The starting design is a 94-residue minibinder that rests its first and fourth helices against a ThiamineS protein from Methanoregula, with help from a loop and its second helix. Structures and binding effects alike are computed, not measured.

Target: MHRALLPSFRESMRVLLPDQGIRVIDWGPGTVAALLQELGINPLEVMVARNGALVPEQAAIGGDDEIRIIRIAHGG

Starting design: SKEKRESNIEELKKFLKEIKEELEEFVKDNEPDEDNESMLDVLEEIAEILDSPDPEEEFEKLKKEPEEDPNASDVIRYYLKKFYKVFEKKLEAQ

The predicted pose of the binder on its target:
Amino acid sequence: MHRALLPSFRESMRVLLPDQGIRVIDWGPGTVAALLQELGINPLEVMVARNGALVPEQAAIGGDDEIRIIRIAHGG
Amino acid sequence: SKEKRESNIEELKKFLKEIKEELEEFVKDNEPDEDNESMLDVLEEIAEILDSPDPEEEFEKLKKEPEEDPNASDVIRYYLKKFYKVFEKKLEAQ
Repeated sequence: MHRALLPSFRESMRVLLPDQGIRVIDWGPGTVAALLQELGINPLEVMVARNGALVPEQAAIGGDDEIRIIRIAHGG
Repeated sequence: SKEKRESNIEELKKFLKEIKEELEEFVKDNEPDEDNESMLDVLEEIAEILDSPDPEEEFEKLKKEPEEDPNASDVIRYYLKKFYKVFEKKLEAQ
């Protein structure tokens, strides 16, 4: 019989932030939208890539994914 | 006012240039990906729209194209909607 994993144990995910480099986050599985909400990032201010490819907010992420947050800079 | 609208459009052009530069670096740093490259093309189309006589109308048409195409990329649909949402208030400036 499968024994349930501990509720607080999750796979780690690497998140590359534009101003902080790499953070390893104990988060997932979920969506890009949920990740941005958890991180307090306004989705209108960023583009998001999973493993080197741009993804929309509903994209599934988790496990050992590498998530890059690309800041949309404000010029004026 | 017309002066405000022109100033807003210049602001949006600067904004778009900065996004395109950031995305170009990202695309160069990663393995080829069709959506990544298509997004650069989309940003260029938006830049052309900002120079057109009716940017709001043309942007709305551009945004709707992938929404009406069942084979269009989800990535392109999503980011076009995002850019339209970000830009629409500046294009409608009173």

The binder's first helix runs along the target's Arg68, Ile70 and Ile72 to His74. Its fourth helix covers target Leu44 and the loop from Leu54 to Glu57. Between them, binder Leu23, Met39 and Tyr79 gather on target Met47.

The first candidate is Phe15Gln/Leu23Lys/Asp29Glu/Tyr78Ile. Phe15 lies against target Ile72, Ala73 and His74, Leu23 against Met47, and Tyr78 against Pro56 and Glu57; Asp29 has no steady partner. It would seem that these mutations leave predicted affinity much lower. No reliable pose emerges, perhaps because lysine brings a charge onto a hydrophobic patch.

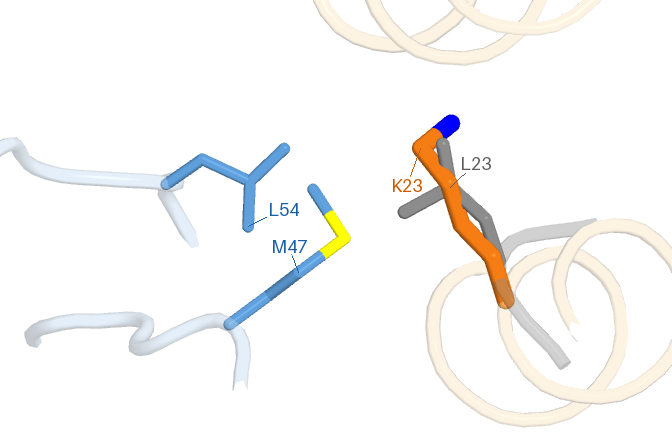
Leu23Lys beside target Met47 and Leu54, with the old side chain gray, the new one orange and target residues blue. Throughout, dashed lines are the polar contacts of just the one model drawn; the discussion ignores those that don't recur across predictions.

Phe15Asp/Ile19Gln/Glu34Ala/Asp74Glu again starts from the original. Besides Phe15, it replaces Ile19, which touches target Ile72, Asp74, which grazes Pro56 and Gln58, and the noncontacting Glu34. This variant is annotated as affinity-enhancing in the prediction and becomes the best design so far. Asp15 hydrogen-bonds to the backbone of target His74 and Gly75. Gln19 bonds to the Ala73 backbone while touching Met47, Arg71 and Ile72, and Glu74 bonds to Gln58. The target's tail plausibly offers exposed backbone that polar side chains can satisfy, though no mutation is tested alone.

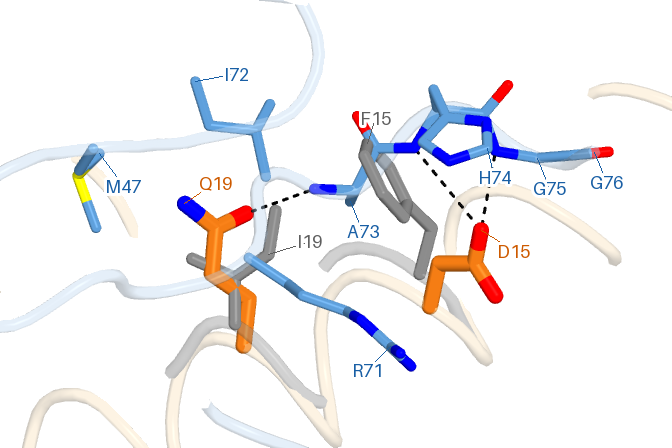
Phe15Asp/Ile19Gln with target Met47 and Arg71 through Gly76.

With those four mutations carried forward, the next candidate is Leu62Tyr/Tyr79Asn/Leu80Ala/Phe83Gln. Tyr79 touches target Met47 and Val55 and bonds to the Val48 and Val55 backbone. Phe83 covers Met47 and Ile72, while both leucines are off the interface. If this set is engineered in, the target is predicted to find the binder a much looser partner. Asn79 keeps only Met47, and Gln83 merely brushes Ile72 and Ala73. Losing both rings probably uncovers the hydrophobic center.

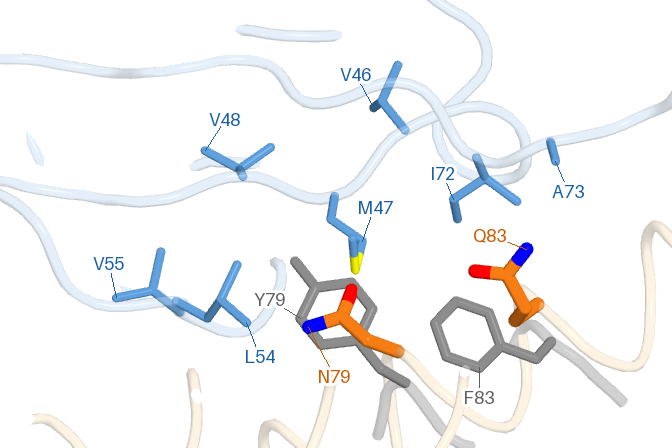
Tyr79Asn/Phe83Gln near target Met47, Val48, Val55 and Ile72.

In Leu12Ala/Glu22Pro/Asp33Ser/Phe87Tyr, Leu12 starts against target His74 and Gly75, Glu22 against Pro18 and Ile70, Asp33 just within reach of Ala53, and Phe87 on Ala73. The computed consequence is that binding worsens sharply. Tyr87 gains a bond to the target's Ile72 backbone, but the other three lose contact. Proline, lacking an amide hydrogen, may also distort the first helix.

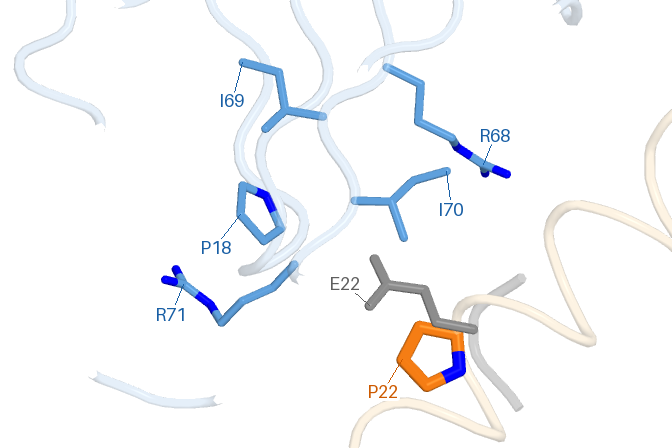
Glu22Pro near target Pro18, Arg68 and Ile70.

Glu11Asp/Glu22Asp/Met39Pro/Lys85Pro alters residues touching, respectively, target Gly75, Pro18 and Ile70, Met47 and Leu54, and Leu44. Given these mutations, the variant is expected to fall far short of the best design so far. The pose shifts, and only Pro39 among the four stays in contact, adding target Ala49 and Ile70. The shorter acids probably lack reach, and two helical prolines may strain the fold.

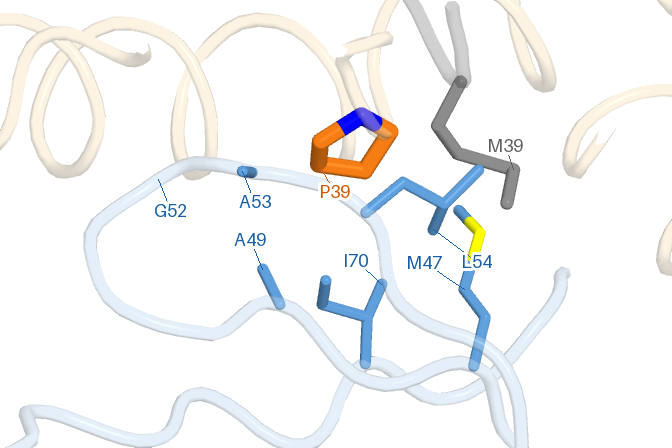
Met39Pro with target Met47, Ala49, Leu54 and Ile70.

Glu11Asp/Leu12Arg/Asp15Glu/Phe83Trp changes three residues along the target's Ala73 to Gly75, plus the ring on Met47 and Ile72. Predicted affinity would seem to end up much lower. Asp11 and Arg12 find no steady partner, Glu15 loses the backbone bonds, and Trp83 retains only Ile72. Glutamate preserves the charge at position 15, so side-chain length may matter there.

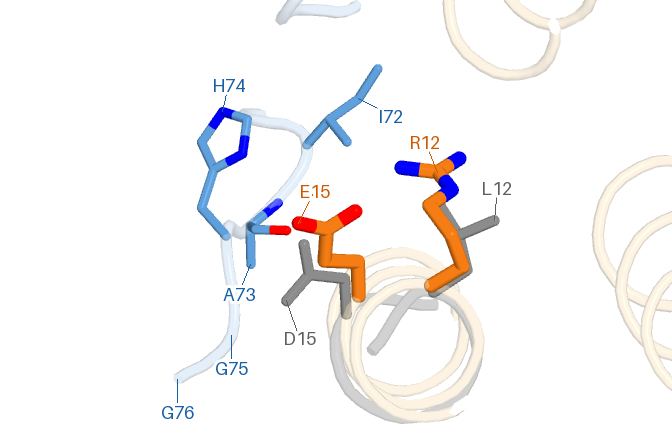
Asp15Glu/Leu12Arg along target Ile72 through Gly76.

Next is Leu16Gln/Phe26Ala/Asn36Arg/Phe83Ala. Leu16 touches target Ala73, and Phe26 spans Ala49, Gly52, Leu54, Arg68 and Ile70. Asn36 bonds to the Gly52 and Leu54 backbone, and Phe83 covers Met47 and Ile72. The variant is annotated as strongly affinity-lowering in the prediction. In a shifted pose, Gln16 bonds to the target's Ile72 backbone, but the alanines make almost no contact and Arg36 sits near target Arg68. Lost packing and charge repulsion are both likely costs.

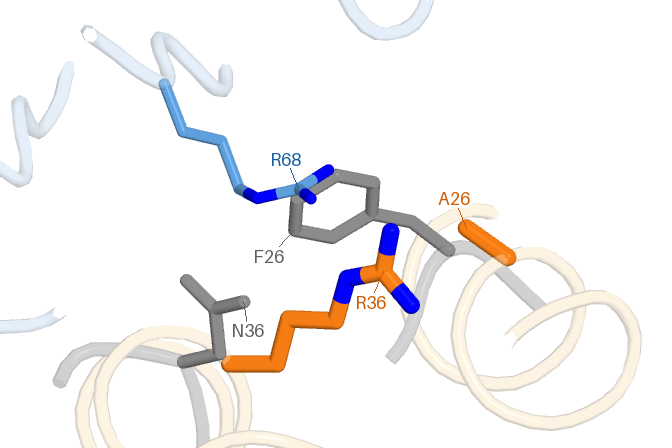
Phe26Ala/Asn36Arg with target Arg68.

Asp15Ile/Leu16Met/Leu23Asp/Tyr78Leu replaces the aspartate bonded to the target's tail and the residues on target Ala73, Met47, and Pro56 and Glu57. With these engineered in, the target is expected to find a far looser partner. No dependable pose is obtained. Isoleucine cannot make the aspartate's hydrogen bonds, and a charge at position 23 again seems ill suited to Met47.

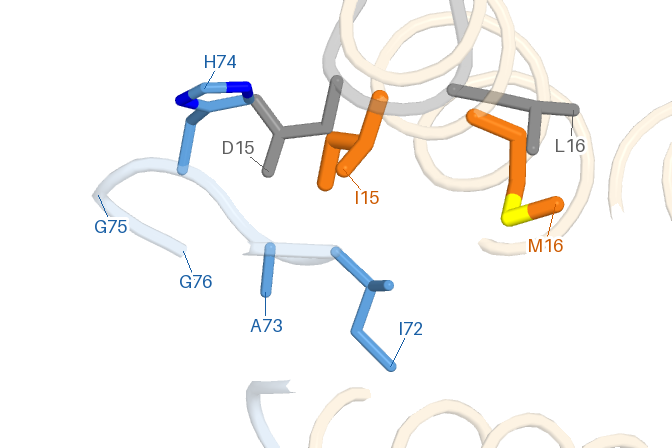
Asp15Ile/Leu16Met along target Ile72 through Gly76.

In Leu23Ile/Phe26Ile/Tyr78Gln/Lys85Ile, Leu23 starts on target Met47, Phe26 on the patch between Ala49 and Ile70, Tyr78 on Pro56 and Glu57, and Lys85 on Leu44. The computed consequence is that binding improves, making this the best design so far. Ile23 touches both Met47 and Leu54, Ile26 keeps Gly52 and Arg68, and Ile85 stays on Leu44. Gln78 retains the tyrosine's partners and adds bonds to the Glu57 backbone and Gln58.

Elsewhere, binder Glu22 gains a salt bridge to target Arg68, Asp15 now bonds to the His74 side chain and Gln19 to the Ile72 backbone, while Glu11 and Leu12 release the tail. Glutamine plausibly suits the polar loop, as isoleucine and leucine at position 78 could not, but the credit belongs to the whole set.

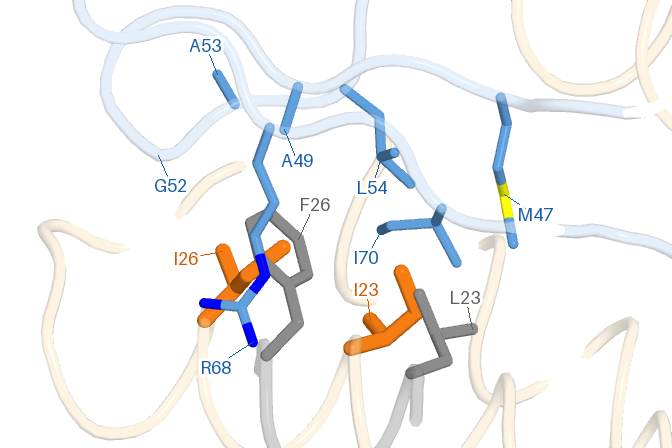
Phe26Ile/Leu23Ile with target Met47, Gly52, Leu54 and Arg68.

With these mutations also carried forward, the next candidate is Glu18Thr/Ile26Tyr/Met39Trp/Glu74His. Glu18 grazes target His74, Ile26 touches Gly52 and Arg68, Met39 touches Met47 and Leu54, and Glu74 touches Pro56. The variant is expected to fall far short of the best design so far. The pose moves, Trp39 leaves Met47 and spreads toward Arg68 and Ile70, and Tyr26 trades Gly52 for target Leu16. Binder positions 18 and 74 lose contact. Two bulky rings together may crowd this surface.

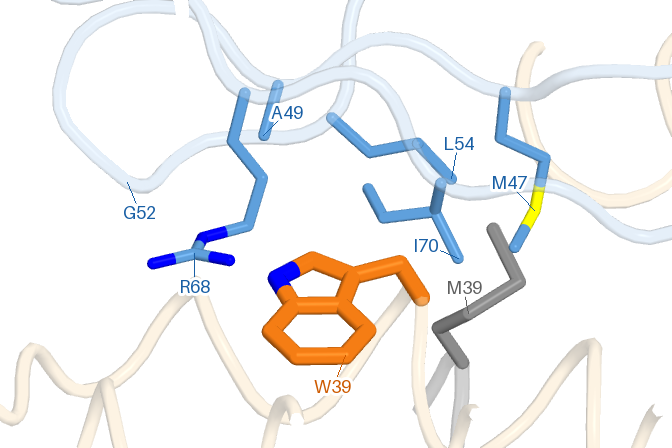
Met39Trp with target Met47, Leu54, Arg68 and Ile70.

Ile23Val/Asn30Ser/Met39Pro/Ile85Val shortens both residues on target Met47 and Leu54, along with those on Gly52 and Leu44. It would seem to leave predicted affinity much lower. The binder shifts: Val23 moves to target Ile70, Ser30 bonds to Arg68, Pro39 adds Ile70 and Val85 loses Leu44. Binder Glu22 also gives up its salt bridge. The smaller side chains probably fill the original interface poorly.

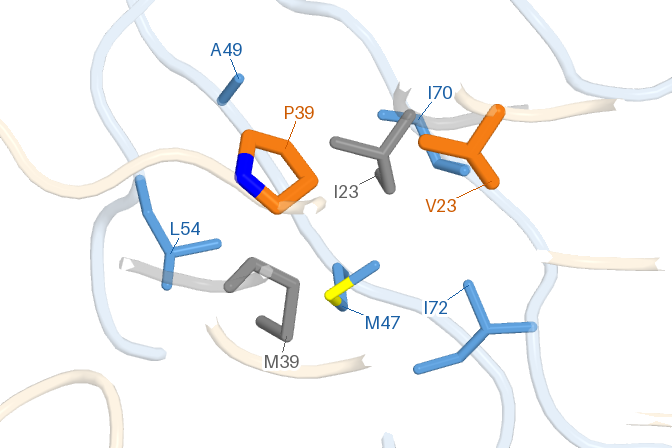
Met39Pro/Ile23Val with target Met47, Leu54 and Ile70.

In Asp15Arg/Gln19Tyr/Glu25Gln/Asn30Tyr, Asp15 starts bonded to target His74, Gln19 on Met47 and Ile72, Glu25 in a salt bridge with Arg68, and Asn30 on Gly52. This variant is annotated as affinity-lowering in the prediction. Tyr19 preserves the glutamine's contacts, and Tyr30 adds target Asn51 and a bond to Glu66. However, Arg15 only skims the tail and Gln25 loses Arg68, so removing the two acids is the likelier cost.

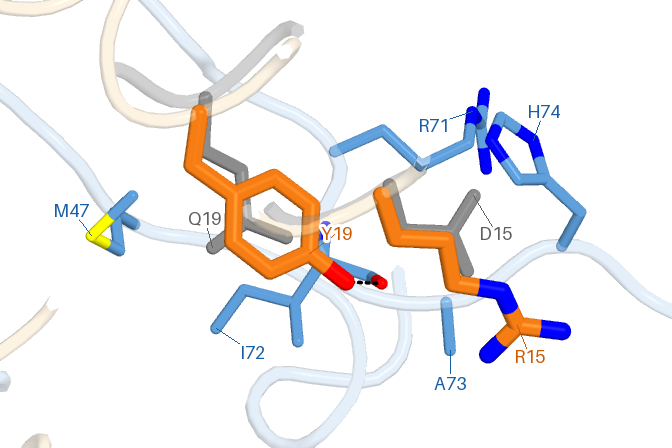
Gln19Tyr/Asp15Arg near target Met47, Ile72 and His74.

Glu22Leu/Asn30Thr/Met39Phe/Glu74Asp replaces the glutamate on target Arg68 and Ile70, and the residues on Gly52, Met47 and Leu54, and Pro56. If it is engineered in, the target is predicted to find a looser partner. Leu22 keeps only Ile70, Phe39 keeps only Leu54, and Thr30 makes faint contact, although Asp74 gains a bond to Gln58. Both salt bridges to Arg68 disappear and Met47 loses cover, which probably outweighs that gain.

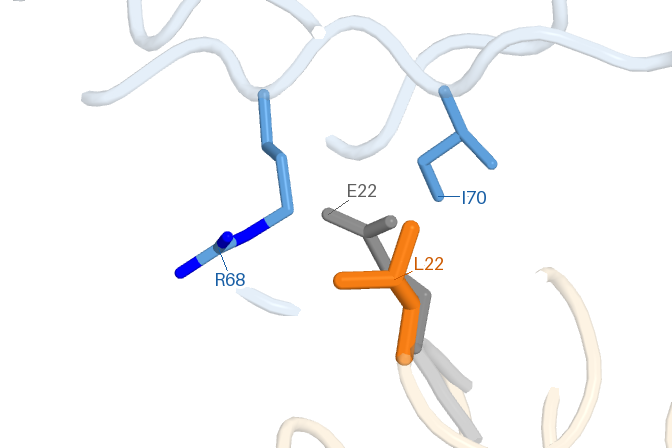
Glu22Leu beside target Arg68 and Ile70.

Gln19Asn/Asp33Asn/Glu74Trp/Tyr79Met changes two residues that each span target Met47 and Ile72, plus those on Ala53 and Pro56. The computed consequence is that binding worsens greatly. Asn19 keeps the Ile72 backbone bond but misses Met47, while Met79 keeps Met47 but misses Ile72. Asn33 hardly reaches Ala53, and Trp74 stays on Pro56. Spanning both hydrophobic residues may be what matters.

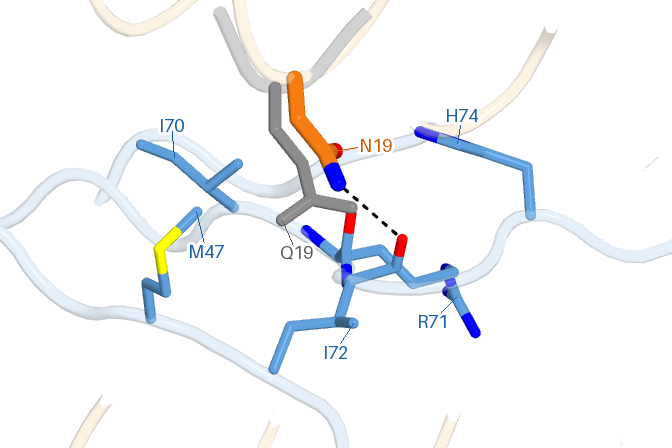
Gln19Asn near target Met47 and Ile72.

Asn30Leu/Met39Ala/Glu74Ala/Tyr79Arg alters the residues on target Gly52, Met47 and Leu54, Pro56, and Met47 and Ile72, respectively. Given these mutations, the variant is expected to fall well short of the best design so far. Its placement is too uncertain to assign contacts. Alanine could leave a cavity beside Met47 while arginine brings a charge to it.

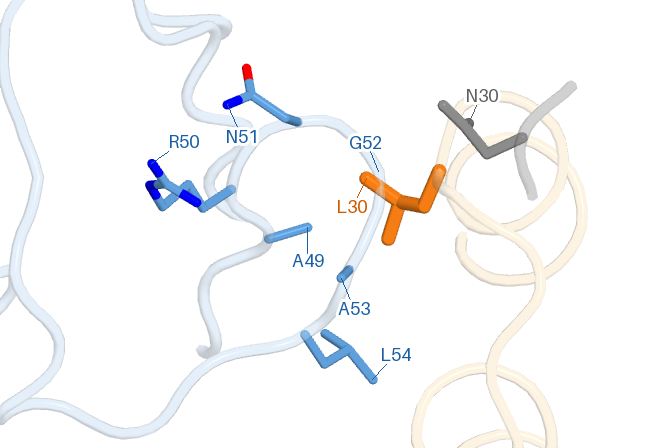
Asn30Leu beside target Arg50 through Leu54.

In Gln19Met/Glu22Ser/Asn30Thr/Asp33Gln, Gln19 starts on target Met47 and Ile72, Glu22 on Arg68 and Ile70, Asn30 on Gly52 and Asp33 on Ala53. Predicted affinity would seem to be lower. Met19 adds Ile70 but forfeits the Ile72 backbone bond, and Ser22 keeps Ile70 without the salt bridge. Thr30 grazes Gly52, and Gln33 stays on Ala53. Extra packing apparently does not repay the lost polar contacts.

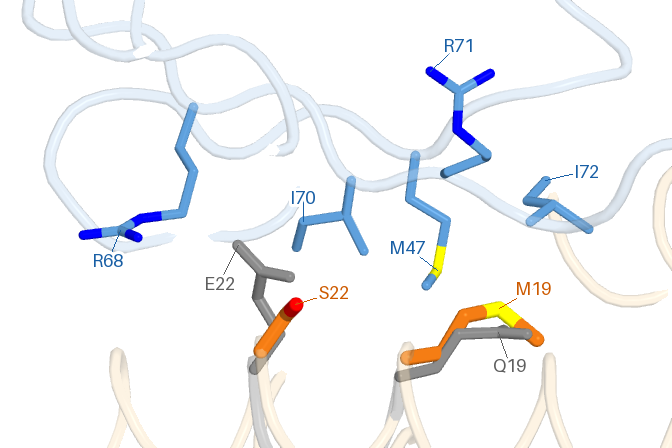
Gln19Met/Glu22Ser with target Met47, Arg68, Ile70 and Ile72.

Asp15Asn/Glu18Leu/Gln19Arg/Val75Glu replaces two acids near target His74, the glutamine on Met47 and Ile72, and the valine on Leu54, Val55 and Pro56. The variant is annotated as strongly affinity-lowering in the prediction. It yields no trustworthy pose, possibly because Arg19 and Glu75 both put charges against hydrophobic surface.

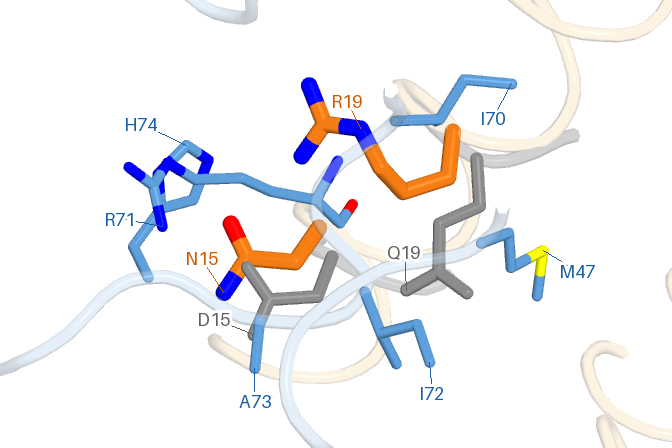
Gln19Arg/Asp15Asn near target Met47, Ile72 and His74.

In Glu25Leu/Ile26Val/Asn36Ser/Gln78Arg, Glu25 starts paired with target Arg68, Ile26 on Gly52 and Arg68, Asn36 bonded to the Gly52 and Leu54 backbone, and Gln78 bonded to Glu57 and Gln58. With these engineered in, the target is expected to find a much looser partner. The pose is unresolved, so contacts cannot explain the result, though three polar anchors change at once.

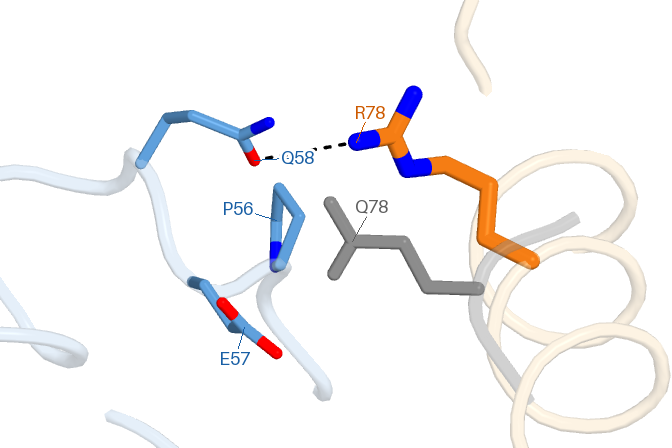
Gln78Arg beside target Pro56, Glu57 and Gln58.

The best design overall combines Phe15Asp/Ile19Gln/Glu34Ala/Asp74Glu with Leu23Ile/Phe26Ile/Tyr78Gln/Lys85Ile. It is predicted to bind far better than the start, with a confidently modelled interface.

Final design: SKEKRESNIEELKKDLKEQKEEIEEIVKDNEPDADNESMLDVLEEIAEILDSPDPEEEFEKLKKEPEEDPNASEVIRQYLKKFYIVFEKKLEAQ

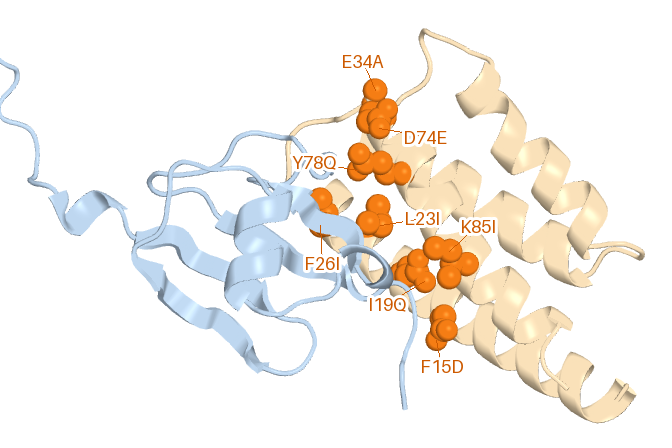
The final complex, with the target pale blue, the binder pale orange and side chains that differ from the start as orange spheres.

The predictions favor a hydrophobic center ringed by polar contacts, although mutations came in groups and individual preferences remain inferences. The target's Met47, Leu54, Val55 and Ile72 are best covered by binder Ile23, Met39, Val75 and Tyr79, with Phe83 retained. Binder Ile26 fits against target Gly52 and Arg68, and Ile85 against Leu44.

Around that center, the predictions favor binder Asp15 for target His74, and Gln19 to reach both Met47 and the Ile72 backbone. Glutamates at binder positions 22 and 25 pair with target Arg68. Binder Asn36 bonds to the target's Gly52 and Leu54 backbone, Gln78 to Glu57 and Gln58, and Lys82 to the Pro43 and Val46 backbone, with a salt bridge to Glu57. The changes to avoid are charges on the hydrophobic center, prolines in the helices, rings or short side chains in place of Met39, and removal of the acids facing Arg68.